# Minibinder variants against a RelE/ParE family toxin

The target is a bacterial type II toxin-antitoxin system toxin of the RelE/ParE family.

Target sequence: MKLTRPVSWIKAARKDFETFPLDVQSDILSALTMVADGVTPGVAKPLKGLDGGVFELALRHRGDAFRAVYALKIDSDIWVLHAFQKKSKHGIKTPLSEINLIRERLRRLQEALR

Starting binder: MSSSSRRKKAKIRVLVVSIVRQVFSLFETVEELFSVMEELAESGGDEEEEEEIERLAKRIKGQAIYLEIMMVILYLLIKALQ

Predicted complex (target, then binder):
Amino acid sequence: MKLTRPVSWIKAARKDFETFPLDVQSDILSALTMVADGVTPGVAKPLKGLDGGVFELALRHRGDAFRAVYALKIDSDIWVLHAFQKKSKHGIKTPLSEINLIRERLRRLQEALR
Amino acid sequence: MSSSSRRKKAKIRVLVVSIVRQVFSLFETVEELFSVMEELAESGGDEEEEEEIERLAKRIKGQAIYLEIMMVILYLLIKALQ
Repeated sequence: MKLTRPVSWIKAARKDFETFPLDVQSDILSALTMVADGVTPGVAKPLKGLDGGVFELALRHRGDAFRAVYALKIDSDIWVLHAFQKKSKHGIKTPLSEINLIRERLRRLQEALR
Repeated sequence: MSSSSRRKKAKIRVLVVSIVRQVFSLFETVEELFSVMEELAESGGDEEEEEEIERLAKRIKGQAIYLEIMMVILYLLIKALQ
């Protein structure tokens, strides 16, 4: 049996994740466990505008859209960088402000883990 | 049984399997930590081994936090069925 990678959280991402409906939290955890086992979940897409290894999970619950963003290539852990509810008026793409926040968190995390 | 209840039971089953896999991963990390600690004791002090011990301890902390999150969600899903 292959070792499952640990899943680690930026504190702010965990805090935002904990505000999601319970069913959404459960679905995100199930997806992250697949990622930790080396399997790309069906709800995961590469996040464009960032270096490779950053993915977005797309979940819906009662018409609301939820997102969780994780990174595979920082260290041996799966890192959850961001979690947010996507407002319906923003279309399909992740807003630039969320991309910029993720980029900043990624940079800071990589610096901290050297 | 309602479709909502069936979905929650399915989520519970998946989460339990996930927890078991993460527990095995934690045991592996603890075993690795023990092995490095034995090597450090035999060497009388090695900077690389001390750094590895710190890395493994930090990894165990992260694994424990993730397990706590999963266990809380598992408990809440079970309560939601009642």

Every structure and binding outcome here comes from computation, not from experiment.

Variant 1. I60V/Q63R changes two positions in the binder's second helix. I60 has no consistent target contact, and Q63 rests against target P6. Predicted engagement of the target strengthens, and this variant becomes the current lead. R63 keeps the P6 contact and adds a hydrogen bond to the backbone of target T4, while binder Q22 and S25 also gain hydrogen bonds to T4. V60 still has no regular partner, so arginine's longer reach is the likelier cause, although the substitutions are not tested separately.

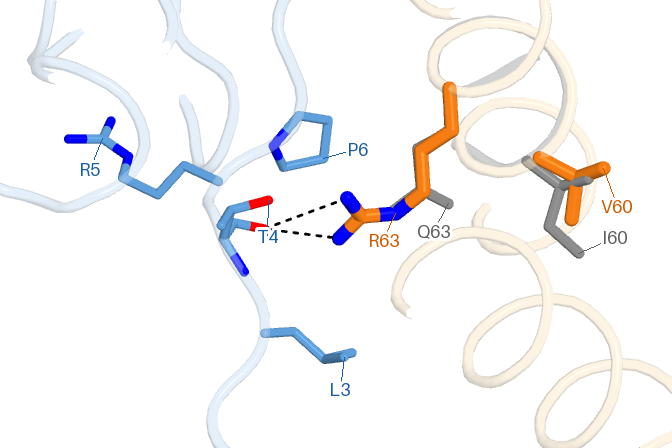
I60V/Q63R near target L3, T4, R5 and P6, with old side chains in gray, new ones in orange and target residues in blue. In every panel, a dashed line is a polar contact in that particular model; the text goes by what most predictions agree on, which may be fewer bonds.

Variant 2. R21E/R59Y replaces an arginine in each helix: R21, in the first, forms a salt bridge with target D37, and R59, in the second, lies against target P6. Introduced into the current lead, the pair produces a large loss in predicted binding. No reliable bound arrangement emerges. A glutamate facing D37 would turn attraction into repulsion, but the tyrosine may share the blame.

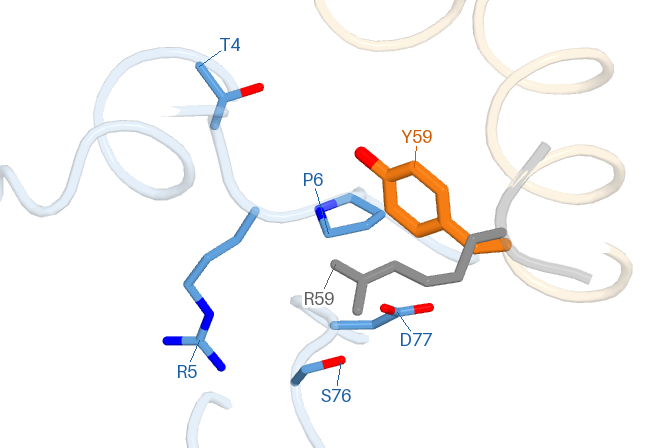
R59Y overlaid on the earlier design's pose, near target T4, R5, P6, S76 and D77.

Variant 3. Y66L replaces a second-helix tyrosine that sits against target V7, W9 and L29 and hydrogen-bonds to T33 and the L29 backbone. According to the prediction, it makes the binder much worse at holding the target. The binder cannot be placed with confidence. Leucine is hydrophobic but lacks both the flat ring and the polar tip, and either may matter here.

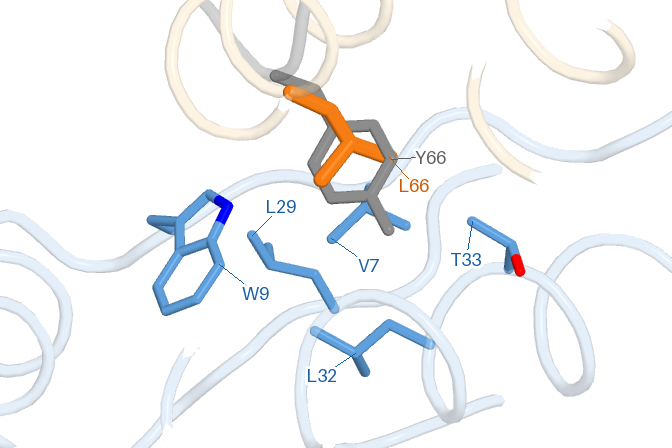
Y66L among target V7, W9, L29, L32 and T33.

Variant 4. K11H alters a first-helix lysine that touches target D23 and forms a salt bridge with D27. With K11H, the design is expected to rank below the current lead as a binder. H11 contacts target S26 and hydrogen-bonds to D27, while binder R7 picks up a salt bridge to D27. In this background, these contacts apparently do not make up for the lysine, which stays.

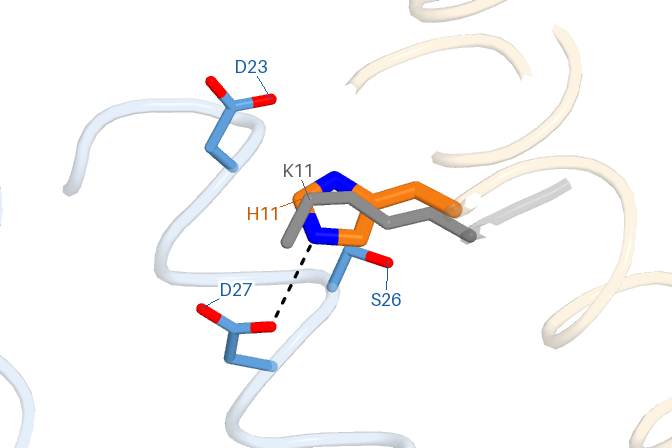
K11H beside target D23, S26 and D27.

Variant 5. I69V/M70F changes neighbors in the second helix. I69 nestles against target W9, R14 and L29, whereas M70 only grazes L29 and T33. Modelled engagement of the target wanes sharply, leaving no trustworthy pose. Valine may underfill the space by W9, or phenylalanine may crowd the target helix, and this pair cannot distinguish the two.

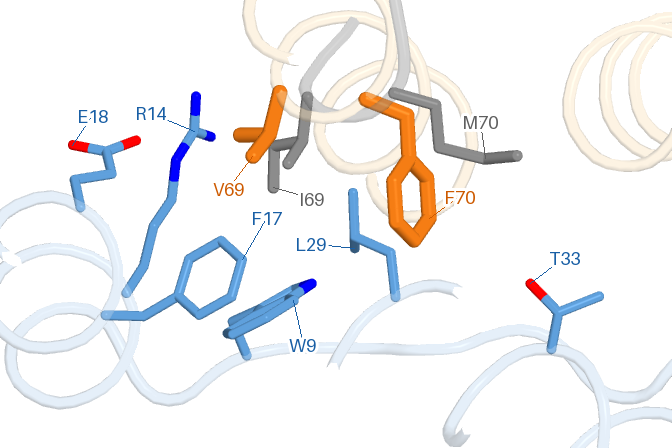
I69V/M70F overlaid on the earlier design's pose, with target W9, R14, F17, L29 and T33.

Variant 6. E68L replaces a second-helix glutamate that forms a salt bridge with target R14. In the current lead, it produces a large loss in computed binding. The bound arrangement becomes uncertain, so no new contacts can be read. Removing the charge partner of R14 may contribute, but the result could also be particular to leucine or to this background.

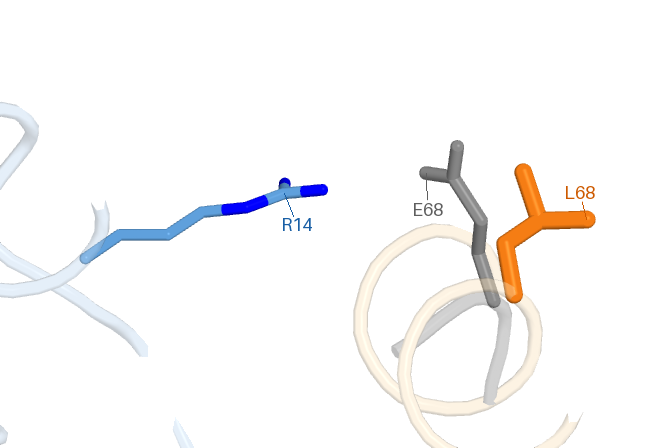
E68L overlaid on the earlier design's pose, next to target R14.

Variant 7. R63L replaces the second-helix arginine that touches target P6 and hydrogen-bonds to the T4 backbone. The prediction has the binder holding the target far less well, with no dependable placement. Unlike arginine and the original glutamine, leucine makes no side-chain hydrogen bonds, which suggests that this stretch of the target needs a polar partner.

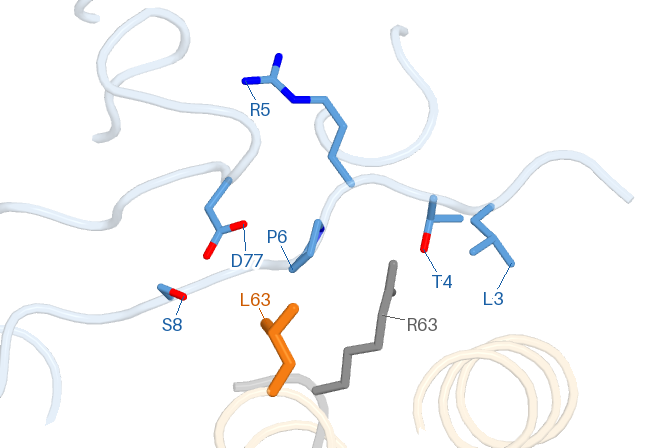
R63L overlaid on the earlier design's pose, near target T4, P6, S8 and D77.

Variant 8. L76R changes a leucine near the end of the second helix that leans on target L22. With L76R, the design is predicted to rank above the current lead as a binder, and it takes over as lead. R76 also leans on L22, so the contacts do not explain the gain. Its aliphatic stem may preserve the packing while its charged tip suits an exposed edge.

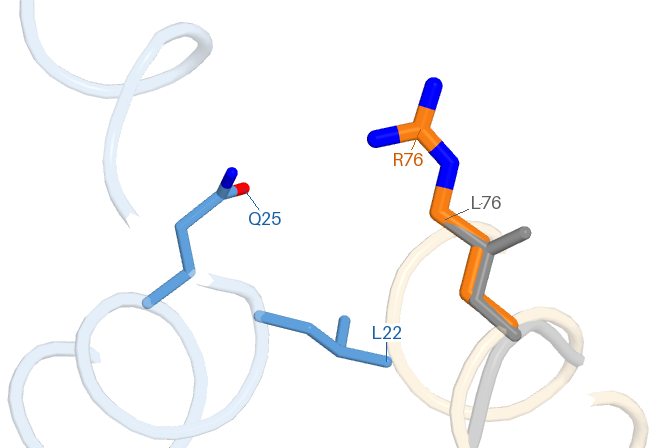
L76R beside target L22 and Q25.

Variant 9. K11H returns, now alongside R76, with K11 again touching target D23 and pairing with D27. Predicted engagement of the target intensifies, and H11 joins the current lead. The histidine lies against target S26 and D27 and hydrogen-bonds to D27 and S30. Binder R7 bridges to D27 and binder V14 meets target S30 and T33, while some first-helix contacts with target L3 and T4 lapse. A closer fit around S30, not seen in variant 4, may explain the reversal. The two backgrounds differ only by L76R, so one substitution can change the verdict on another.

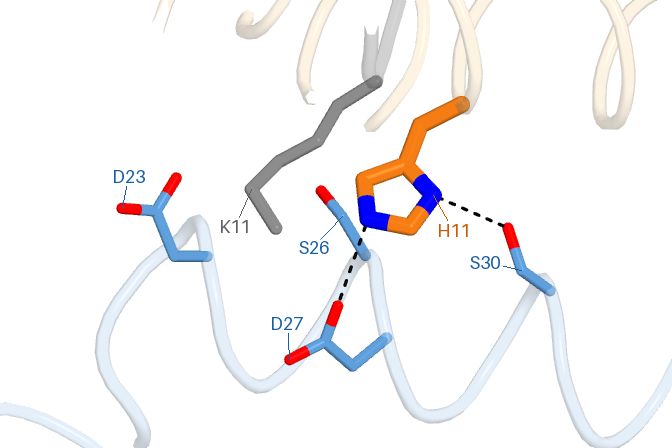
K11H with target D23, S26, D27 and S30.

Variant 10. Y66F removes the hydroxyl from the second-helix tyrosine, which now rests on target V7 and W9. Introduced into the current lead, it produces a loss in predicted binding. F66 touches V7 and T33 but not W9, and binder R59 loses its links to target S76 and D77, although the first helix regains contacts with L3 and T4. The hydroxyl makes no hydrogen bond to the target in this lead, so its role may be indirect, perhaps in orienting the ring.

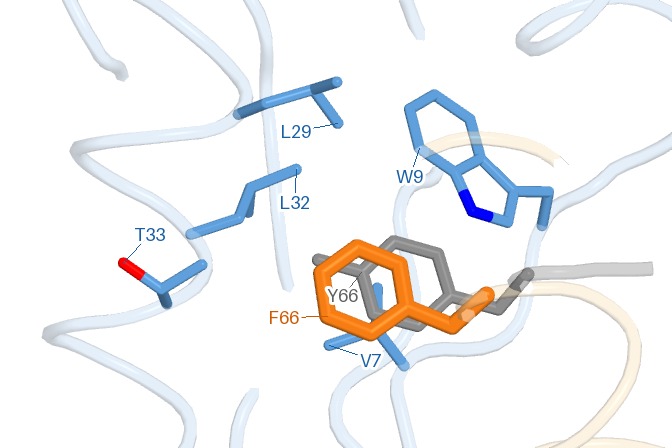
Y66F among target V7, W9, L29, L32 and T33.

Variant 11. E68M puts methionine in place of the second-helix glutamate paired with target R14. According to the prediction, the binder is no better or worse at holding the target, and the current lead stays. M68 finds no lasting contact. The salt bridge thus seems dispensable in this background, and its loss alone is a doubtful explanation for variant 6.

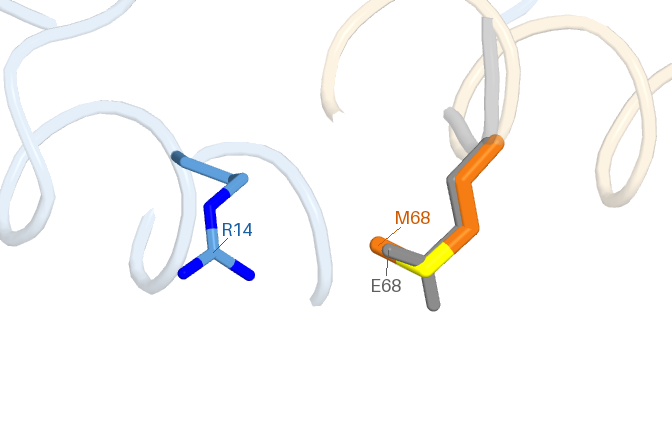
E68M next to target R14.

Variant 12. R21Q neutralizes the first-helix arginine that touches target T4 and forms a salt bridge with D37. With R21Q, the design is expected to rank far below the current lead as a binder. Q21 only brushes target T33 and D37. Binder H11 also loses its hydrogen bond to target S30, and binder R59 its links to target S76 and D77. As variant 2 suggests, a long, positive side chain opposite D37 probably anchors this helix.

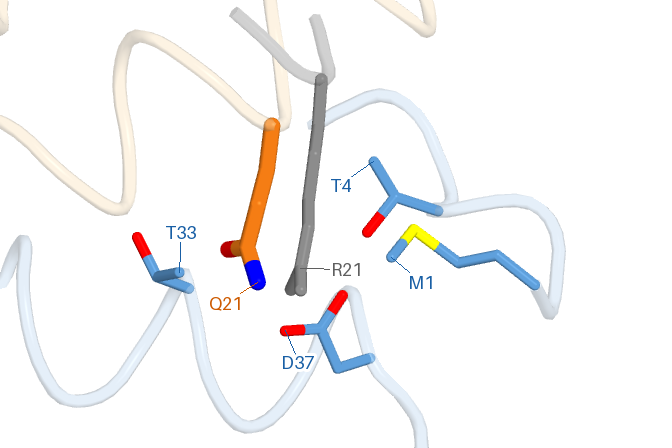
R21Q near target M1, T4, T33 and D37.

Variant 13. E68D shortens the second-helix acid that pairs with target R14. Computed engagement of the target grows, and this variant becomes the current lead. D68 keeps the salt bridge and also packs against R14. Binder Q22, S25 and R55 gain contacts with the target's V7 backbone, P6 and L113, respectively, while binder K8 loses its bridge to target D23, and binder H11 and V14 shed some packing. The shorter side chain may let the binder settle closer to R14.

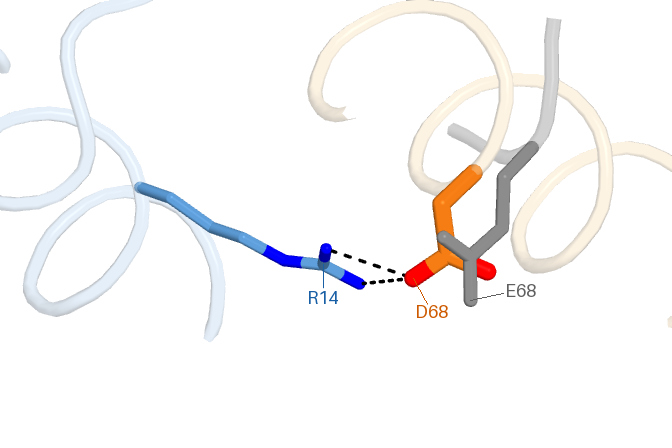
E68D next to target R14.

Variant 14. Y66H puts a smaller ring where the second-helix tyrosine now contacts target V7, W9, L29 and L32. It produces essentially no net change in predicted binding, and the current lead keeps Y66. H66 retains V7 and W9 and adds a hydrogen bond to W9, which may offset losing the leucines. Together with Y66L and Y66F, this suggests a preference for an aromatic ring with a polar group.

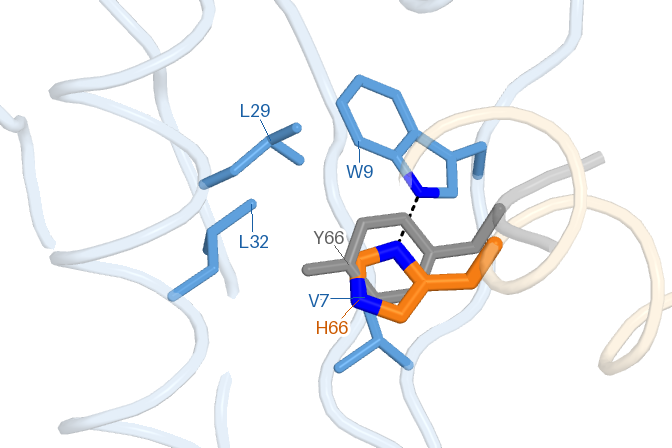
Y66H among target V7, W9, L29 and L32.

Variant 15. K58V replaces a second-helix lysine lying against target L109 and L113. The prediction leaves the binder about as good at holding the target, and the substitution is not carried forward. V58 reaches only L113, and binder H11 moves its hydrogen bond from target D27 to S26. Neither the lysine's charge nor its L109 contact appears essential.

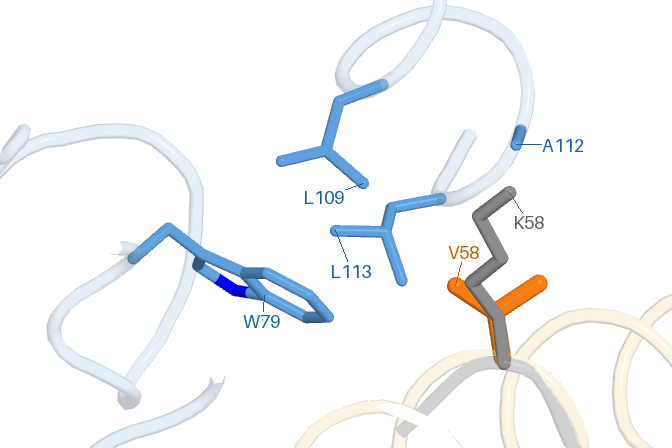
K58V near target W79, L109, A112 and L113.

Variant 16. S25H/I65D changes first-helix S25, which touches target P6, and second-helix I65, which sits against target W9, K11 and R14. With this pair, the design is predicted to rank far below the current lead as a binder. The binder shifts on the target: H25 meets T4, D65 scarcely reaches R14, and binder R7 and H11 lose their bonds to target D27. Aspartate probably cannot replace isoleucine's nonpolar packing, even with positive residues nearby, though H25 may also contribute.

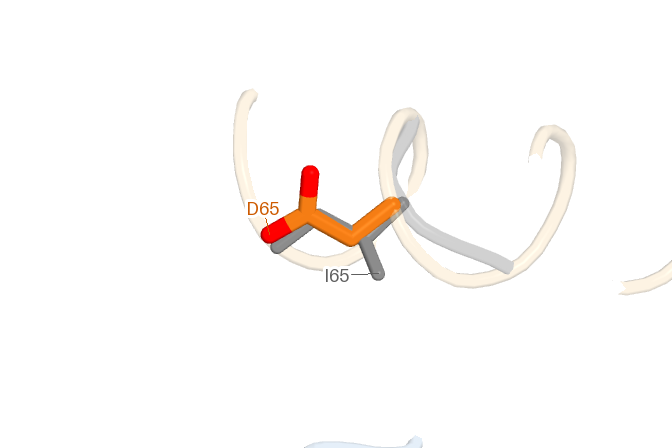
I65D, with the old binder overlaid on the new pose and no target residue near enough to draw.

The best design overall is variant 13, which carries K11H/I60V/Q63R/E68D/L76R. Its predicted binding is far better than that of the starting binder, and its interface is modelled with confidence.

Final binder: MSSSSRRKKAHIRVLVVSIVRQVFSLFETVEELFSVMEELAESGGDEEEEEEIERLAKRVKGRAIYLDIMMVILYRLIKALQ

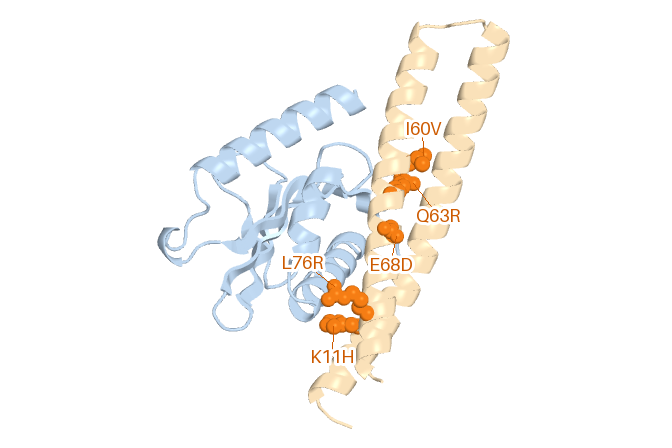
The whole final complex, with the target in pale blue, the binder in pale orange and side chains that differ from the start as orange spheres.

The predictions favor a hydrophobic center on the binder's second helix, where I65, Y66, I69 and I73 cover target V7, W9, F17, L22, L29 and L32. Position 66 does best with a polar aromatic side chain, tyrosine or histidine. The case for the isoleucines is less direct, since I65 and I69 change only in pairs and I73 is untested.

Around that center, the predictions favor polar partners: binder R21 opposite target D37, R63 near target P6 and D77, D68 against target R14, and R76 by target L22 and Q25. Histidine at binder position 11, facing target D27, helps only in the background that contains R76. Position 58 tolerates valine.

The predictions argue against removing the positive charge at binder position 21, against leucine at 63, 66 or 68, and against phenylalanine at 66. They also disfavor the pairs I69V/M70F and S25H/I65D, both of which alter the packing residues that face target W9.